# Changing an antibody Fv against a DUF2190 family protein

The target is a DUF2190 family protein from Aurantimonadaceae.

Target sequence: MRDFSRDIKAEQALAPAIRVGSATGGGVDRLGFEALTFAIHAGDWTDGTHTVSADHSDDGTTWESIPADQIIGAFPVVSAVGAENTITMVGYIGDRRYVRAKSTVTGSPVTGAAIGISVLLGRAHSRPVAA

Starting heavy and light chains, each numbered sequentially: VH: QVQLQQSGAELVKPGASVKLSCKASGYDFTKFGMYWVKQRPGQGLEWIGEIYPDRDKTNFNEKFKSKATLTVDKSSSTAYMQLSSLTSEDSAVYYCTRLAVPSYWGQGTLVTVSA VL: DIQMTQSPASLSVSVGETVTITCRASENVGDQLAWYQQKQGKSPQLLVYAADDLADGVPSRFSGSGSGTQYSLKINSLQSEDFGSYYCQHDLKGSITFGGGTKLEIK

Modelled complex:
């Protein structure tokens, strides 16, 4: 197979934006999928500290921070030139139905940073994955 | 362990200048901004300004732009704040802090301006 | 700049009581609101960030709430180690402003 676009579903977890303030994404429902990965895209950084994290939920309304032992990799902190223009992949090995991504901003940036986050869902129970 | 170790207390005369230091350890100093906060005795907290070491960029509370100068020495992982033209209004505890999540604060430096 | 009005300025309460401290901003600060605790003679410590997220290691008896211009810190079942000063703080629009503080005294 030379393509896997039909094997995964991408959801926007946190819309791409130039951020000077904190934002919390909408819940992403993993129903029908066995695998879940966050893809964090950092664009240009100028100022502020941008801390990426995620929550999980059984019902989509009551949220808890994802424990560190349920992630693969580390969520990035974007607060220096070396962190800009990167993509970071973070796996979720927990069993909760819903996840959401967050970007917490401290230090009161004037210009901020470009941050966007997708959730990639794989190992679908039915294939090909519906659009 | 992240630590911010500040320089010792200062007793200075009106009109003088003082340079306070904040030595960081336990993390990459160039990856985070360093912030300075003033607290007068029995009063609340005031933000002074911030410096981003790897970009050599500063932002200031307008109230403190002419009072404070922020610099860093990347080789020693140390941030500095110089306060100029000291008056009794400058007598306070000064904190350095990495205002992030989690946040880390130095222990504070007492500056006393006395004739 | 955004003004932060914190109330009450001081409060005397007994162990086991529930305390609510409020913070009003002069304009919408969204999720750019934090709460700090400062014990006598110590540096401030972060309790709550992003209005309602509890910092690591902070007991669950603390909670933050609010949105827009009005925010609260609640302490359920107050403990003797909770006395000290509490500050709200925003970091929006290129500035960082703290509330005037609430001194919490335990009797």
């Amino acid at each position: 197979m030379r393509d896997f676009s039909r094997d995964i579903k991408a959801e926007q977890a946190l819309a791409p934006a130039i951020r000077v303030g904190s934002a919390t994404g909408g819940g992403v429902d993993r129903l029908g999928f066995e695998a879940l990965t966050f893809a964090i895209h950092a664009g240009d950084w100028t100022d502020g500290t941008h801390t990426v994290s995620a929550d999980h939920s059984d019902d989509g309304t009551t949220w808890e921070s994802i424990p560190a032992d349920q992630i693969i990799g580390a969520f990035p902190v974007v607060s220096a030139v070396g962190a800009e223009n990167t993509i970071t992949m973070v796996g979720y090995i927990g069993d909760r139905r819903y996840v959401r991504a967050k970007s917490t901003v401290t230090g009161s940036p004037v210009t901020g940073a470009a941050i966007g986050i997708s959730v990639l869902l794989g190992r679908a129970h039915s294939r090909p994955v519906a659009a | 362990q992240v630590q911010l170790q500040q320089s010792g207390a200062e007793l200075v005369k009106p009109g003088a200048s003082v340079k306070l230091s904040c030595k960081a350890s336990g993390y990459d100093f160039t990856k985070f901004g360093m912030y300075w906060v003033k607290q007068r005795p029995g009063q609340g907290l005031e933000w002074i300004g911030e410096i981003y070491p790897d970009r050599d960029k500063t932002n200031f509370n307008e109230k403190f732009k002419s009072k404070a100068t922020l610099t860093v020495d990347k080789s020693s992982s140390t941030a500095y704040m110089q306060l100029s033209s000291l008056t009794s209004e400058d007598s306070a505890v000064y904190y350095c802090t990495r205002l992030a999540v989690p946040s880390y604060w130095g222990q504070g430096t007492l500056v006393t301006v006395s004739a | 700049d955004i003004q932060m009005t914190q109330s009450p300025a001081s409060l005397s309460v007994s162990v086991g009581e529930t305390v609510t401290i409020t913070c009003r901003a002069s304009e919408n600060v969204g999720d750019q609101l934090a709460w700090y605790q400062q014990k006598q003679g110590k540096s401030p410590q972060l309790l709550v960030y992003a209005a309602d997220d509890l910092a690591d290691g902070v007991p669950s008896r603390f909670s933050g709430s609010g949105s827009g211009t009005q925010y609260s810190l609640k302490i359920n079942s107050l403990q003797s180690e909770d006395f000290g000063s509490y500050y709200c703080q925003h970091d929006l629009k290129g500035s960082i402003t703290f509330g005037g503080g609430t001194k919490l005294e335990i009797k």

All structures and binding outcomes here are computed predictions, not laboratory measurements.

## 1. Light 95

Note on S to Y at light position 95: predicted binding goes up. This CDR-L3 residue hydrogen-bonds to target S108 through its backbone, so the bond survives the larger side chain. Tyrosine adds no contact, and light D91 stops resting against target T106, leaving the gain unexplained. This variant becomes the template, the design on which further changes are made.

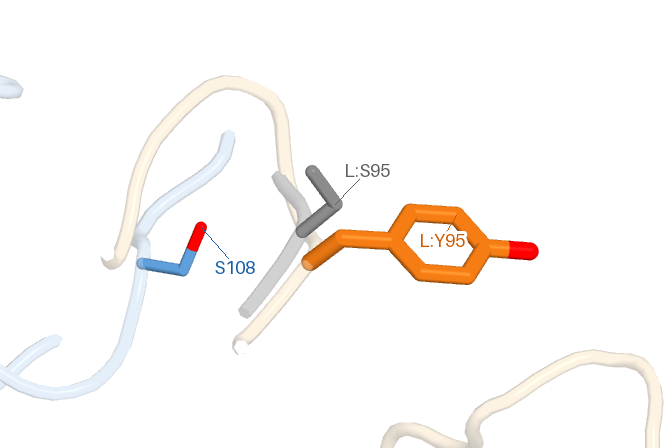
S to Y at light 95 beside target S108, with the old side chain gray, the new one orange and the target blue. In every panel, a dashed line is a polar contact in that particular model; the text goes by what most predictions agree on, which may be fewer bonds.

## 2. Heavy 31 and light 31

Applied to the template, K to S at heavy position 31 and D to L at light position 31 are predicted to benefit binding. Heavy 31 keeps its backbone hydrogen bond to target S79. Light L31 settles against target S22, which aspartate only grazes, while heavy Y52 loses its packing against target G48. Closer packing at light 31, or fewer charges to strip of water, may help, but neither change is isolated. Both carry forward.

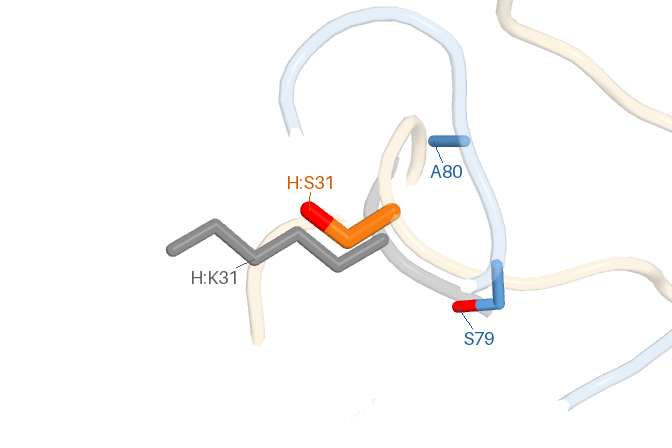
K to S at heavy 31, with target S79 and A80.

## 3. Heavy 31 and light 32

Introduced together, S to H at heavy position 31 and Q to L at light position 32 are a large setback for predicted binding. The variant cannot be placed reliably on the target. In the template, light Q32 in CDR-L1 lies against target G21 and hydrogen-bonds to target S22 and the backbones of target S22 and V105. A leucine side chain cannot make such bonds, a plausible cause, though the bulkier histidine near target S79 may contribute. The template stays.

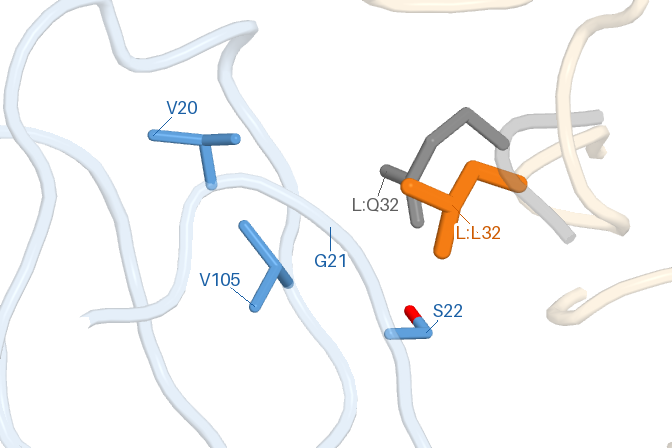
Q to L at light 32, overlaid on the template's pose, with target V20, G21, S22 and V105.

## 4. Heavy 35 and 99, light 31

Predicted affinity following Y to Q at heavy position 35, L to A at heavy position 99 and L to F at light position 31 turns out far lower. Heavy Y35 sits against target G107, which glutamine scarcely reaches. Heavy 99 keeps its backbone bond to target T106, and light 31 still meets target S22. Glycine leaves its backbone exposed, so shrinking two nearby side chains may leave target G107 poorly covered, despite new packing there by heavy E50. None of the changes is kept.

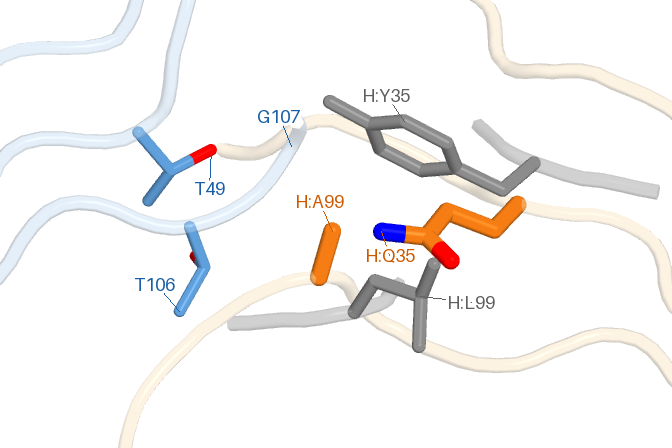
L to A at heavy 99 and Y to Q at heavy 35, with target T49, T106 and G107.

## 5. Heavy 52 and light 49

With Y to T at heavy position 52 and Y to S at light position 49, the modelled association seems to hold. Heavy Y52 in CDR-H2 lies against target W45 and D47 and bonds to the backbone of target G48, whereas threonine only brushes target W45. Light 49, in the framework, nearly loses target T104. The contacts do not explain why these losses cost so little. The template keeps both tyrosines.

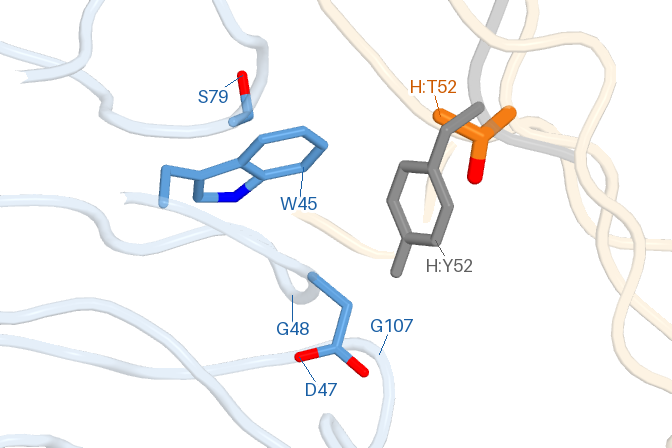
Y to T at heavy 52, with target W45, D47 and G48.

## 6. Heavy 54 and 100

As far as predicted binding goes, D to S at heavy position 54 with A to S at heavy position 100 is beneficial. Heavy 54 still fits against target A80 and V81 and bonds to the latter's backbone. Heavy 100 still skims target T49 and T106. Elsewhere in CDR-H2, heavy Y52 regains its packing against target G48, heavy K57 meets target T46, and heavy N59 hydrogen-bonds to target D47. Removing a negative charge beside nonpolar residues may let this loop sit better, although either change could be responsible. Both enter the template.

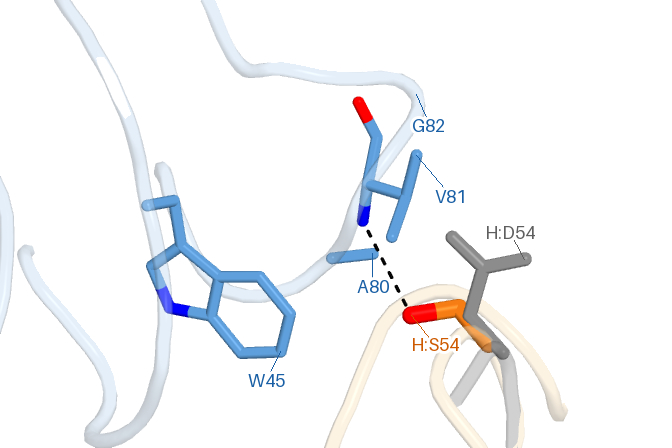
D to S at heavy 54, with target W45, A80, V81 and G82.

## 7. Heavy 28, 32 and 99

Note on D to T at heavy position 28, F to Y at heavy position 32 and L to I at heavy position 99: predicted binding stays put. Heavy 28 has no lasting target contact, either ring at heavy 32 covers target T49 and V77, and heavy 99 retains its backbone bond to target T106. Preserved contacts fit the neutral result, and the template is unchanged.

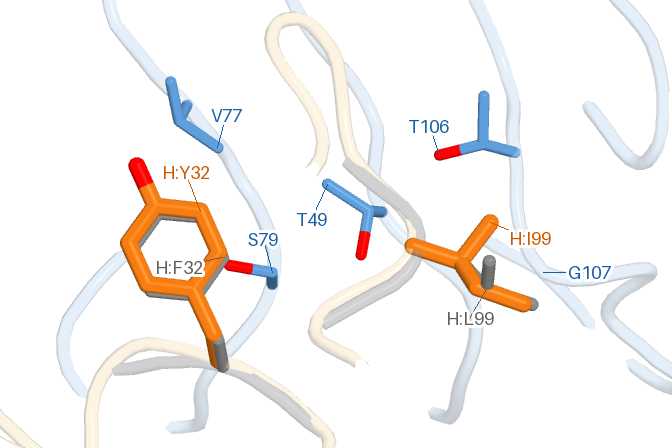
F to Y at heavy 32 and L to I at heavy 99, with target T49, V77 and T106.

## 8. Heavy 31 and 54, light 96

Applied together, S to N at heavy positions 31 and 54 and I to D at light position 96 are predicted to be highly detrimental to binding. No trustworthy arrangement of the complex emerges. In the template, light I96 presses against target G107 and S108, where aspartate might bury a charge without a counter-charge. The larger asparagines could also disturb the bonds to target S79 and V81. All three changes are dropped.

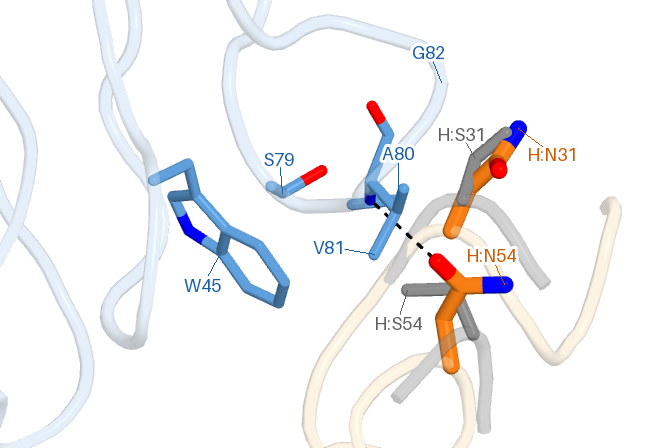
S to N at heavy 54 and 31, with target S79, A80 and V81.

## 9. Heavy 32, 102 and 103

Introduced into the template, F to Y at heavy position 32, P to E at heavy position 102 and S to D at heavy position 103 are a predicted improvement for binding. Heavy 32 keeps target T49 and V77. Heavy 102 and 103 make no stable target contact before or after, but their neighbour, heavy V101, now packs against target T51 and T104. Since the same tyrosine appears in neutral variant 7, the CDR-H3 pair is the likelier cause, perhaps by reshaping the loop once proline's constraint is gone. All three carry forward.

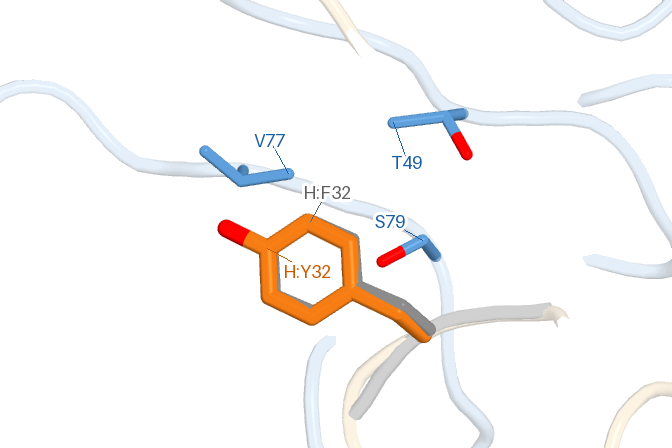
F to Y at heavy 32, with target T49, V77 and S79.

## 10. Heavy 52 and 55

Computed affinity following Y to E at heavy position 52 and R to H at heavy position 55 turns out lower. Glutamate keeps target W45 but loses target D47 and G48. Histidine still lies against target W45 and V81, but its hydrogen bond moves from the backbone of target W45 to that of target T46, and the salt bridge to target E84 disappears. Heavy K57 also loses its bridge to target D47. Because variant 5 tolerates losing this tyrosine, a worse charge match with the acidic patch is the likelier explanation. The template stands.

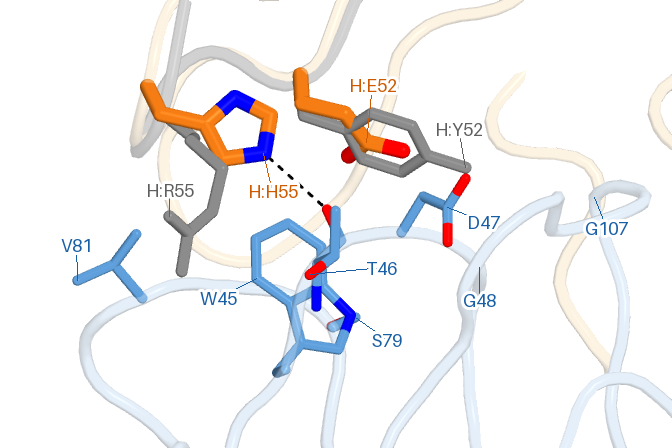
Y to E at heavy 52 and R to H at heavy 55, with target W45, T46, D47, G48 and V81.

## 11. Heavy 28

With D to T at heavy position 28 alone, the predicted association seems to hold. Neither residue engages the target consistently. Light I96 slips off target S108 at no evident cost. The change is not kept.

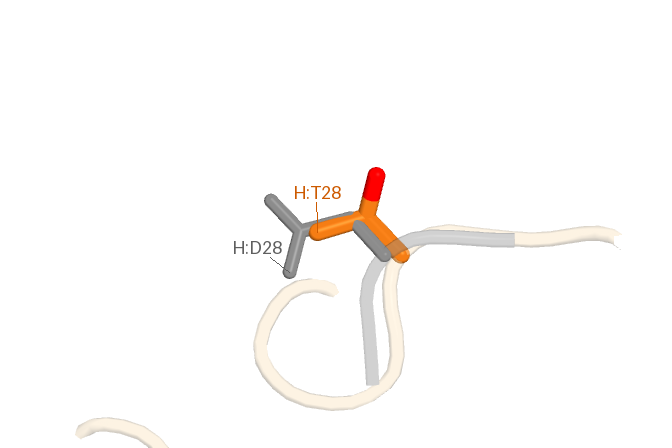
D to T at heavy 28, with no target residue close enough to draw.

## 12. Heavy 28 and light 51

As far as modelled binding goes, D to T at heavy position 28 with A to V at light position 51 is neutral. Neither position holds a target contact before or after, and light I96 again loses its packing against target S108. The template remains.

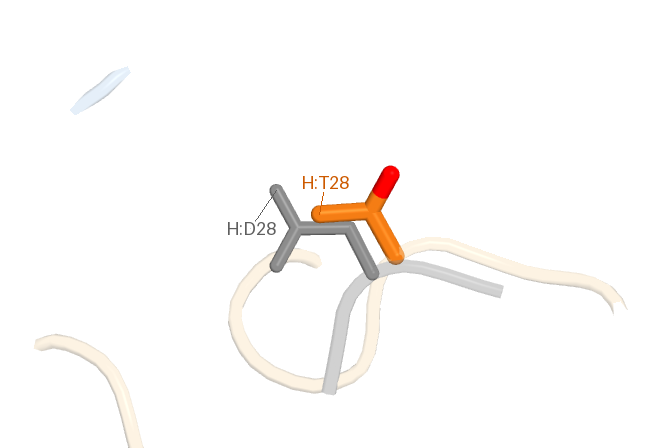
D to T at heavy 28, too far from the target for any of its residues to appear.

## 13. Heavy 101

Note on V to I at heavy position 101: expected binding stays about level. Both branched side chains rest on target T51 and T104, so valine seems large enough for this spot. It stays in the template.

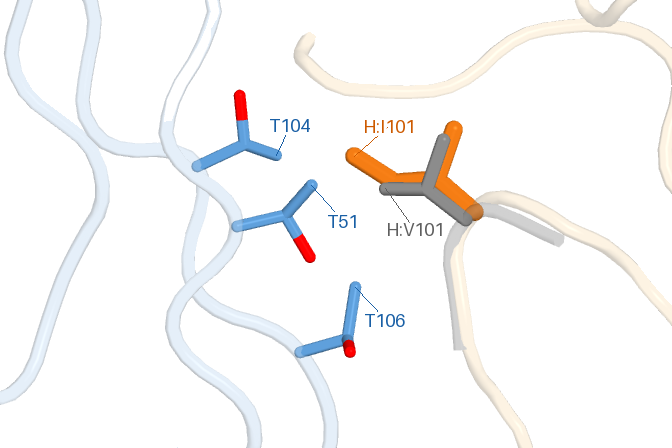
V to I at heavy 101, with target T51, T104 and T106.

## 14. Heavy 31 and 99, light 96

Applied to the template, S to T at heavy position 31, L to Y at heavy position 99 and I to L at light position 96 are predicted to be detrimental to binding. All three positions keep their contacts, and tyrosine even adds packing against target T106 and G107. The contacts do not account for the loss, a reminder that more contact need not mean a better fit. The changes are discarded.

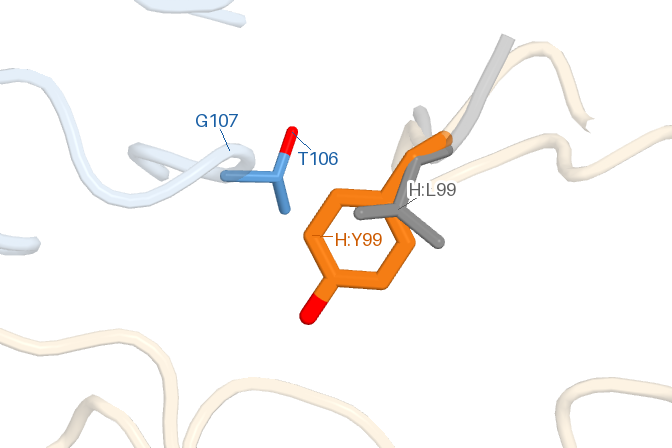
L to Y at heavy 99, with target T106 and G107.

## The final design and what the target wants

Variant 9 is the best overall, with predicted binding far better than at the start. It carries heavy S31, Y32, S54, S100, E102 and D103, and light L31 and Y95.

Final sequences: VH: QVQLQQSGAELVKPGASVKLSCKASGYDFTSYGMYWVKQRPGQGLEWIGEIYPSRDKTNFNEKFKSKATLTVDKSSSTAYMQLSSLTSEDSAVYYCTRLSVEDYWGQGTLVTVSA VL: DIQMTQSPASLSVSVGETVTITCRASENVGLQLAWYQQKQGKSPQLLVYAADDLADGVPSRFSGSGSGTQYSLKINSLQSEDFGSYYCQHDLKGYITFGGGTKLEIK

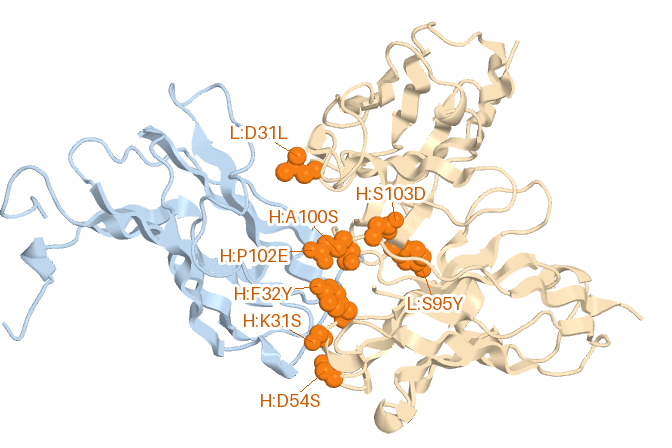
The final complex, with the target pale blue, the binder pale orange and side chains that differ from the start as orange spheres.

Around target T106 to S108, the predictions favor heavy Y35, heavy L99 and nonpolar light I96, supported by backbone hydrogen bonds from CDR-L3. At target S22 they favor hydrogen-bonding light Q32 beside nonpolar light L31. Target D47 and E84 suit positive heavy K57 and R55, with small, neutral heavy S54 against target A80 and V81. An aromatic ring at heavy 32 covers target T49 and V77, and a branched nonpolar residue at heavy 101 covers target T51 and T104. Light D53 pairs with target K102, though no variant tests it.

The predictions argue against a nonpolar light 32, a negative charge at light 96, a more acidic CDR-H2, and large size changes at heavy 35 and 99. Each warning comes from combined changes, so it remains an inference for any single position.